# Designing a minibinder against a lasso peptide biosynthesis B2 protein

The target was the lasso peptide biosynthesis B2 protein from Tolumonas.

Target sequence: MTSFFSCLRCSRLWRFLRLSRGAQYQVCLIVLLLAKMRLKTKYQSSQQLFRVVPLPARDSSVNQFEIKPLVRRIQQMASLVWWRALCLEQALTLSELLQRQSTAHTLFIGVKRDQQTAFAAHAWITVSDEVVLGGPIEAYQVIARYPFLHETHFDETRRPDRNH

Starting binder sequence: MTEREIALRKFRERFKAYLDALRRLRNLFKGSESGREWMALIEEYYERALTAPDEDIFALAKEFQDAHVEFARKYFR

Backbone model:
């Protein structure tokens, strides 16, 4: 755990050690996933990176993180890691965790005109049509949607394989 | 005509309308290299959407979405 020790100023280690066991687990998991997502954004094509699969069946043995505290912790850890963890990496991290706990959500990619750079992109996530990560979004035009939805038994054989 | 064929034609018209709305932004974006690159991508897929068979239109839209997002990835902050 080099990041545990490399992040060490006395107060940060002390705050980590005071966290509950479940919060320590969540912090470590988020840091590892931010690193994983940084590698994925650096090396994978968009087709590989944004592959949508149906959510797994709910498993009562899988921990269910509450969304708002989870998002806050992702944002906190993204600001503390020494590698790039921008809106895209944060959204991919949240999406991975929501997929693991079988929570339906949608990842969006949007763009806007930025007068200095002429082009700016952003990623955000909605759950139940509420933006939970990456707001405000009003300035962005959506260019892609990646819905992660539950699959039901009778819908699997009858639905077209498309997301538009 | 089947329900599927009707759905494919409706999807084609929505996809073309979406691309056409983006194309109308040409004059706002022509002043920068990134804007011109974006418009060139949109124009390519607009032309392909005009001529693609109805049965290929979902694959074309998926290809466009992947290419569009790949372009946008250069501009995340």
């Amino acid at each position: 755990m080099t990041s545990f020790f490399s992040c060490l100023r006395c107060s940060r280690l002390w705050r980590f050690l005071r966290l509950s066991r479940g919060a320590q687990y969540q912090v470590c998991l988020i840091v590892l996933l931010l690193a994983k997502m940084r590698l994925k954004t650096k090396y994978q094509s968009s087709q590989q990176l944004f592959r949508v699969v149906p959510l797994p069946a709910r498993d009562s043995s899988v921990n269910q993180f509450e969304i708002k505290p989870l998002v806050r912790r992702i944002q906190q850890m993204a600001s503390l890691v020494w590698w790039r963890a921008l809106c895209l990496e944060q959204a991919l991290t949240l999406s991975e965790l929501l997929q693991r706990q079988s929570t339906a959500h949608t990842l969006f990619i949007g763009v806007k005109r930025d007068q200095q750079t002429a082009f700016a992109a952003h990623a955000w996530i909605t759950v139940s049509d509420e933006v939970v990560l990456g707001g405000p979004i009003e300035a962005y035009q959506v260019i892609a949607r990646y819905p992660f939805l539950h699959e039901t038994h009778f819908d699997e054989t009858r639905r077209p394989d498309r997301n538009h | 005509m089947t329900e599927r064929e009707i759905a494919l034609r409706k999807f084609r018209e929505r996809f073309k309308a979406y691309l056409d709305a983006l194309r109308r932004l040409r004059n706002l974006f022509k002043g920068s290299e990134s804007g011109r690159e974006w418009m060139a991508l949109i124009e390519e897929y607009y032309e392909r959407a005009l001529t693609a068979p109805d049965e290929d239109i979902f694959a074309l839209a998926k290809e466009f979405q992947d290419a569009h997002v790949e372009f946008a990835r250069k501009y995340f902050r």

All structures and binding outcomes described here were predicted by computation, not measured.

## Helix 3 and the binder's tail

The first mutant made the edit E70A in the starting design, which served as the template, meaning the best design so far. Binder Glu70, on helix 3, had formed hydrogen bonds with both the side chain and backbone of target Ser46. Predicted binding was essentially unchanged, and the template was kept. Alanine only grazed the serine, which suggested that those bonds contributed little overall.

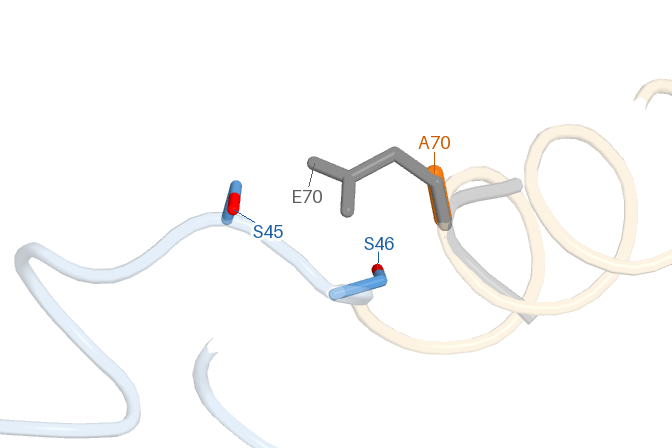
E70A beside target Ser45 and Ser46, with the old side chain in gray, the new one in orange and target residues in blue. Here and below, any dashes link polar atoms that lie close in one sampled model; only those that persist from model to model count as bonds in the text.

F76H/R77V altered the binder's tail. Phe76 had nestled among target Cys87, Leu88, Ile109, Ala121, His122 and Ala123, while binder Arg77 had made a salt bridge to target Asp114. The result was a large predicted loss, and the binder could not be placed reliably. Polar histidine may have suited that mostly hydrophobic pocket poorly, but its effect could not be separated from the removal of the charge.

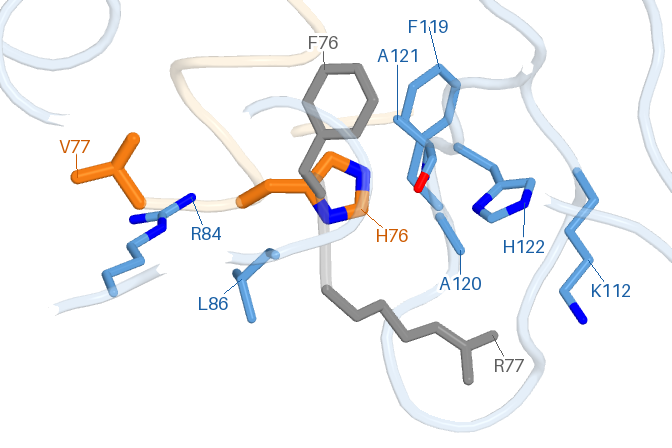
F76H/R77V superimposed on the template's pose, near target Leu86, Lys112, Ala121 and His122.

In D66H/E70Y, the binder exchanged Asp66, which had rested against target Gln47, and Glu70, the partner of target Ser46. A predicted loss followed. The histidine still met the glutamine, but the tyrosine hardly reached the serine, and binder Val69 lost contact with it. Two rings may have fitted less well than two acids, though either edit could have been responsible.

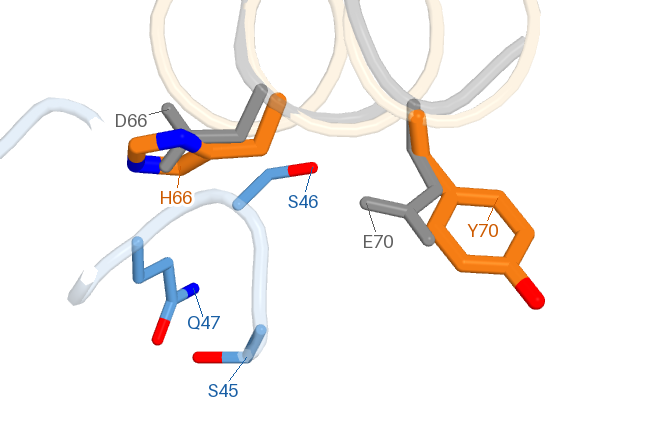
D66H/E70Y with target Ser45, Ser46 and Gln47.

F58T replaced a helix 3 phenylalanine that had no persistent contact with the target. The prediction stayed about level. Threonine made no lasting contact either, consistent with a position outside the binding surface.

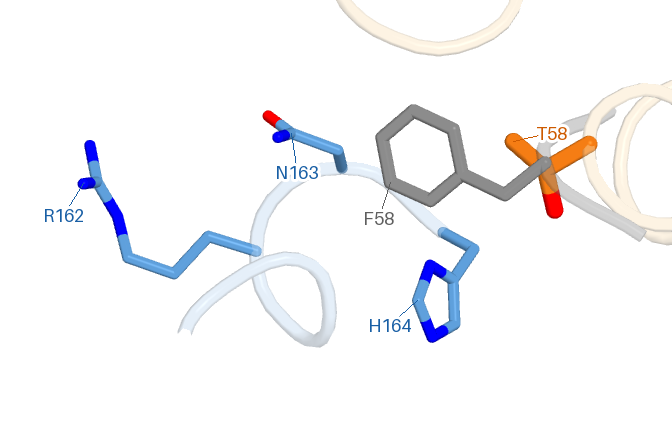
F58T shown with target Arg162, Asn163 and His164.

S34Y/Q65L spanned two helices. Binder Ser34, on helix 2, had brushed target Thr117, Ala118 and Phe119, and binder Gln65 had lain against target Ala144. This mutant showed a predicted loss. Yet the tyrosine packed against target Phe119 and the leucine kept its contact with the alanine, so the contacts did not explain the decline.

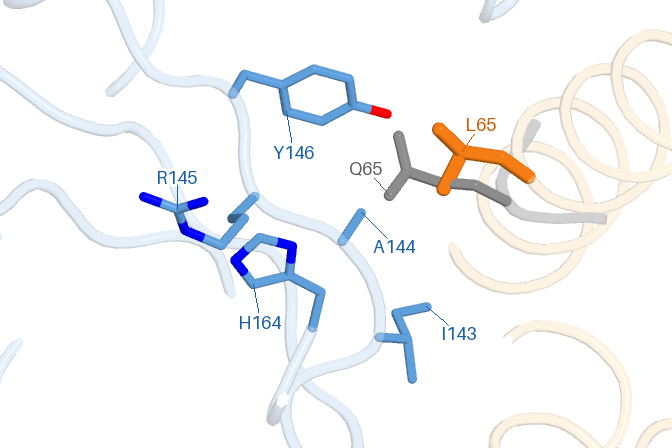
The Q65L edit near target Ile143, Ala144, Arg145 and Tyr146.

V69L/F71W enlarged two hydrophobic residues on helix 3. Val69 had sat against target Ser46, Phe50 and Ile109, and binder Phe71 against target Phe119. The predicted loss was large, leaving no dependable model of the complex. Crowding at a closely fitted surface was a plausible cause, although neither edit was tried alone.

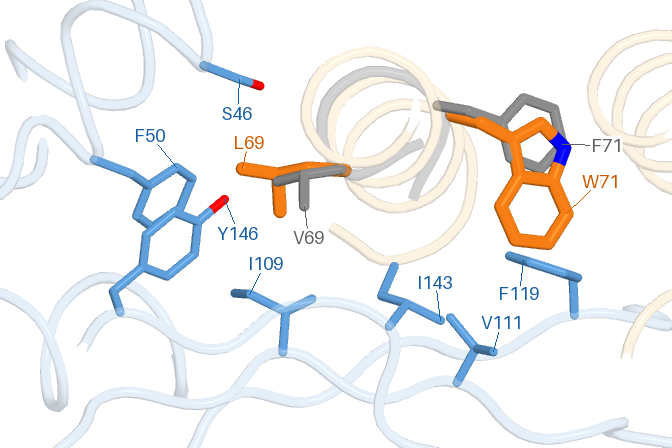
V69L/F71W laid over the template's pose, with target Ser46, Phe50, Ile109 and Phe119.

E70L put leucine in place of the binder glutamate that had hydrogen-bonded to target Ser46. It brought a large predicted loss, with no trustworthy bound arrangement. Missing hydrogen bonds were an unlikely explanation, since alanine had been tolerated. A bulky nonpolar group may have been unwelcome at this polar spot, but why the mutant containing the larger tyrosine had suffered less remained unclear.

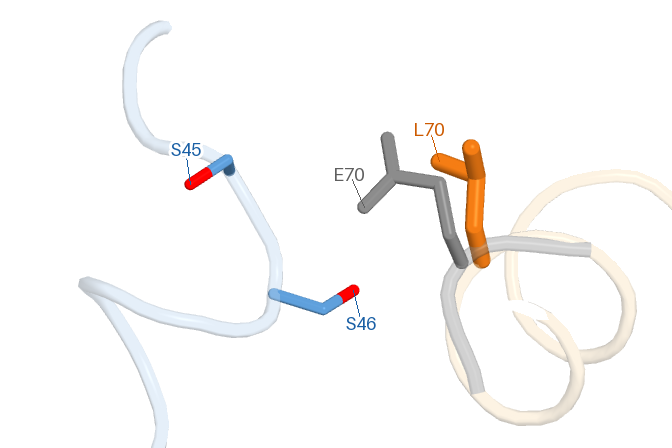
E70L overlaid on the template's pose, next to target Ser45 and Ser46.

## Where helices 2 and 3 meet the target

H68A, still made on the starting design, shortened a helix 3 side chain that had leaned on target Ile143. It produced a predicted gain and became the template. Alanine still touched the isoleucine, binder Trp38 on helix 2 now reached it too, and binder Asp66 gained a hydrogen bond to target Gln47. Removing the polar ring probably let the helices settle more closely around the hydrophobic isoleucine.

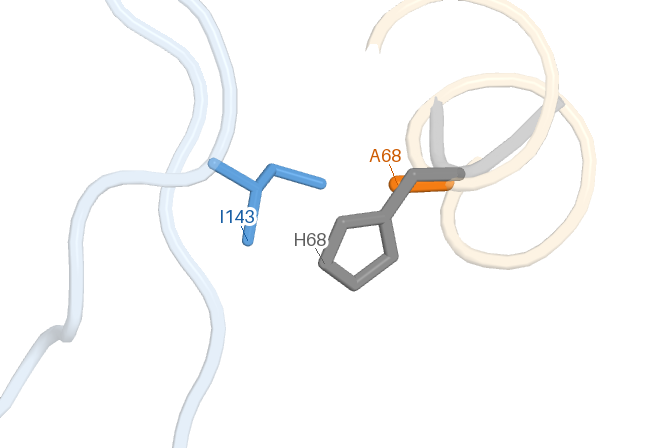
H68A next to target Ile143.

W38F/R73N was built on this new template. Binder Trp38 had covered target Val111, Phe119 and Ile143, while binder Arg73 had hydrogen-bonded to target Ser46 and the backbone of Thr41 and Gln44. The pair caused a large predicted loss. Phenylalanine no longer reached target Ile143, and asparagine merely skimmed target Thr41 and Leu88, making none of the arginine's bonds. Both replacements may have been too short, but their shares of the loss were unknown.

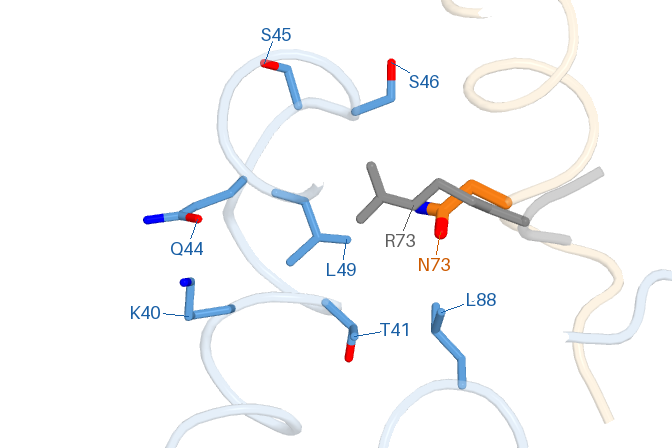
The R73N edit among target Thr41, Gln44, Ser46 and Leu88.

## Helix 1 and the target's Arg113 loop

L28Y changed a helix 1 residue whose backbone had formed a hydrogen bond with target Arg113. There was no appreciable predicted gain or loss, so the template stood. Tyrosine preserved the bond and added packing against the arginine, apparently too little to matter by itself.

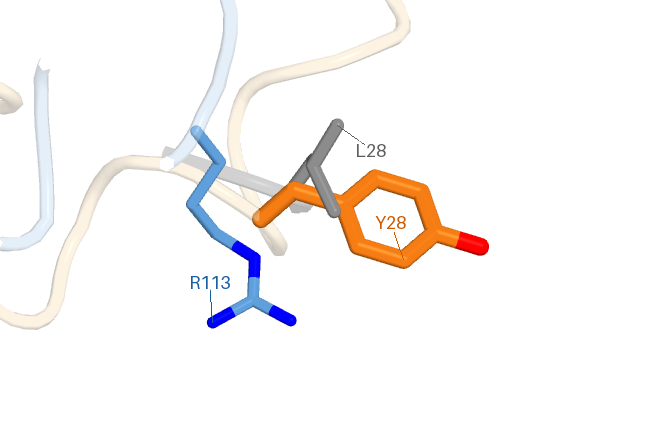
L28Y alongside target Arg113.

L28Y/F29W combined the same edit, facing target Arg113, with one at binder Phe29, which had contacted target Lys112, Arg113 and Phe119. A predicted gain made this mutant the template, with H68A retained. Tryptophan kept the phenylalanine's partners and added target Val111, while tyrosine lay against target Arg113 and hydrogen-bonded to its backbone. Because L28Y alone had been neutral, the gain likely came from the broader tryptophan ring covering more hydrophobic surface, either by itself or with the tyrosine's help.

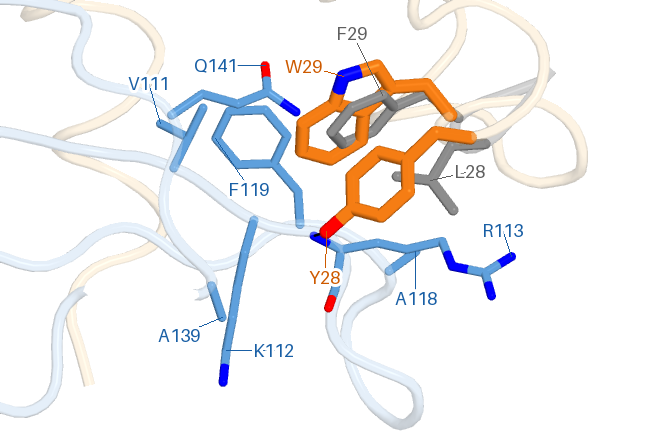
L28Y/F29W with target Val111, Lys112, Arg113 and Phe119.

## The target's Phe119 patch and its surroundings

A72E/R73V edited neighbors on helix 3. Ala72 had lightly touched target Val111, Phe119, Ala121 and Ile143, and binder Arg73 had bonded to target Thr41, Gln44 and Ser46. A large predicted loss resulted, and no convincing complex emerged. Burying a charge among nonpolar residues is usually costly, and a valine side chain cannot form hydrogen bonds, so either edit might have sufficed.

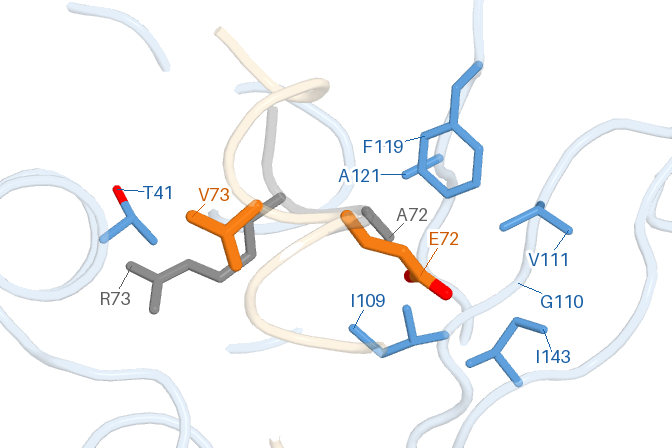
A72E/R73V placed on the template's pose, with target Thr41, Val111, Phe119, Ala121 and Ile143.

F71L removed a binder ring that had rested on target Phe119. The outcome was a predicted loss. Leucine maintained that contact, but binder Tyr75 lost its packing with target Ala120, as did binder Asp66 with target Gln47. The flat phenylalanine ring may have seated helix 3 better than a branched side chain could.

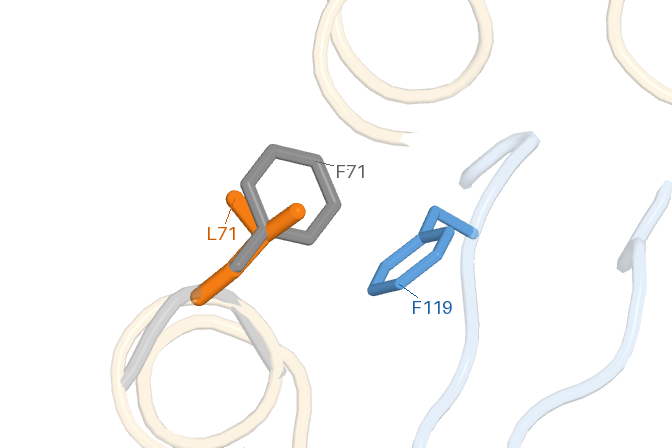
F71L beside target Phe119.

E47D/R77Q changed binder Glu47, on helix 2 and without a stable target partner, and binder Arg77, which in this template lay near the likewise positive target Lys112. Predicted binding hardly moved, and the edits were not kept. The aspartate also lacked a partner, while the glutamine met target Ala120, and helix 1 gained some contacts and lost others. Any relief of charge repulsion was presumably small or offset.

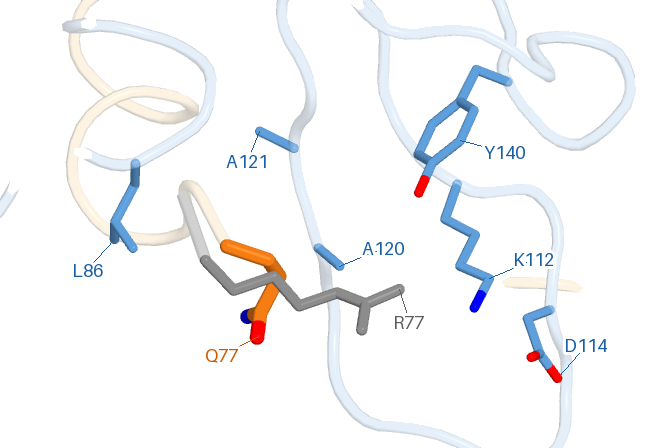
The R77Q edit near target Lys112, Asp114 and Ala120.

W38F/F71N altered two binder residues that had shared target Phe119, the tryptophan also touching target Val111 and Ile143. Together they gave a predicted loss. The new phenylalanine retained the tryptophan's partners, but asparagine scarcely met target Phe119, and binder Trp29 lost contact with target Arg113. Thinner hydrophobic cover was a likely reason, though it could not be assigned to one edit.

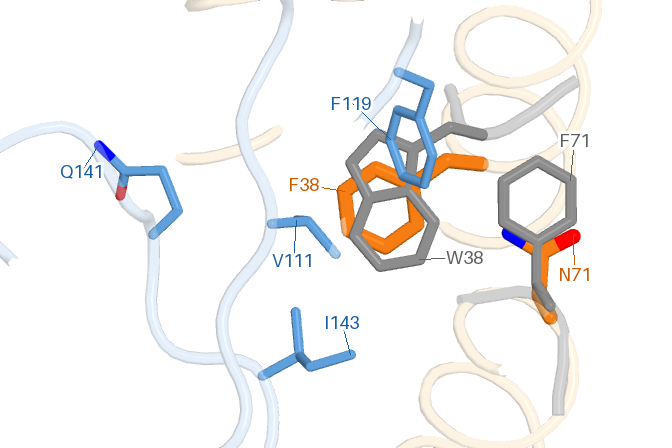
W38F/F71N with target Val111, Phe119, Gln141 and Ile143.

L22I swapped a helix 1 leucine, in glancing contact with target Gln141, for its isomer. The prediction was much the same, and the template remained. Isoleucine packed against the glutamine, and binder Gln65 gained a hydrogen bond to the backbone of target Arg145, but these additions seemed to carry little weight.

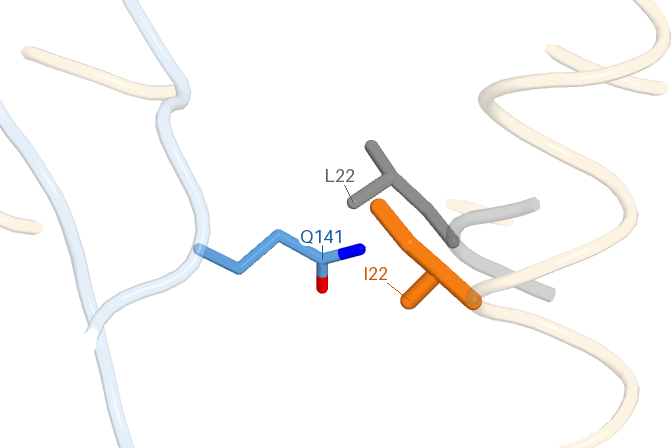
L22I next to target Gln141.

## The interface as a whole

The best design was L28Y/F29W/H68A, which showed a large predicted gain over the start and had a confidently modelled interface.

Final binder sequence: MTEREIALRKFRERFKAYLDALRRLRNYWKGSESGREWMALIEEYYERALTAPDEDIFALAKEFQDAAVEFARKYFR

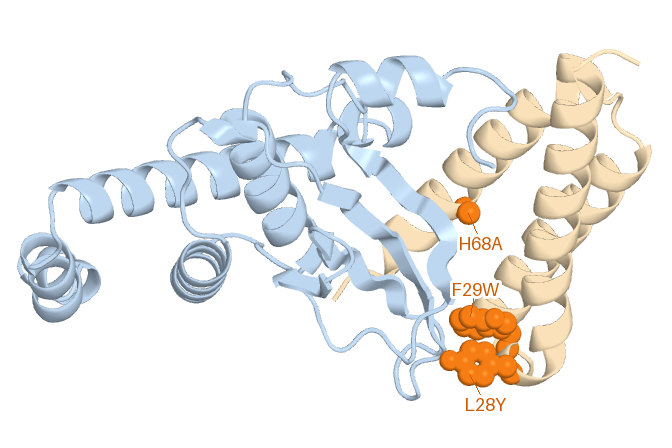
The whole final complex, with the target in pale blue, the binder in pale orange and the L28Y/F29W/H68A side chains as orange spheres.

The predictions favored aromatic cover over the target's hydrophobic patch of Val111, Phe119 and Ile143. Binder Trp29, Trp38, Phe71 and Tyr75 supplied it, with a small alanine at position 68 apparently leaving room for close packing. Nearby, binder Tyr28 lay against target Arg113. Binder Val69 offered a compact nonpolar side chain to target Phe50 and Ile109, and binder Phe76 filled the pocket around target Leu88 and Ala123.

Among polar contacts, the favored design kept the long binder Arg73, which reached the backbone of target Thr41 and Gln44. It also kept hydrogen bonds from binder Tyr18 and Tyr75 to the target backbone at Val142 and Ala121, respectively, although neither tyrosine was varied. Binder position 70 accepted glutamate or alanine, and positions 22, 47, 58 and 77 each tolerated a substitution.

The predictions argued most directly against leucine at binder position 70 or 71. With less certainty, because the edits came in pairs, they also disfavored enlarging positions 69 and 71 together, placing a charge at 72, shortening Trp38 or Arg73, and making 71 or 76 more polar.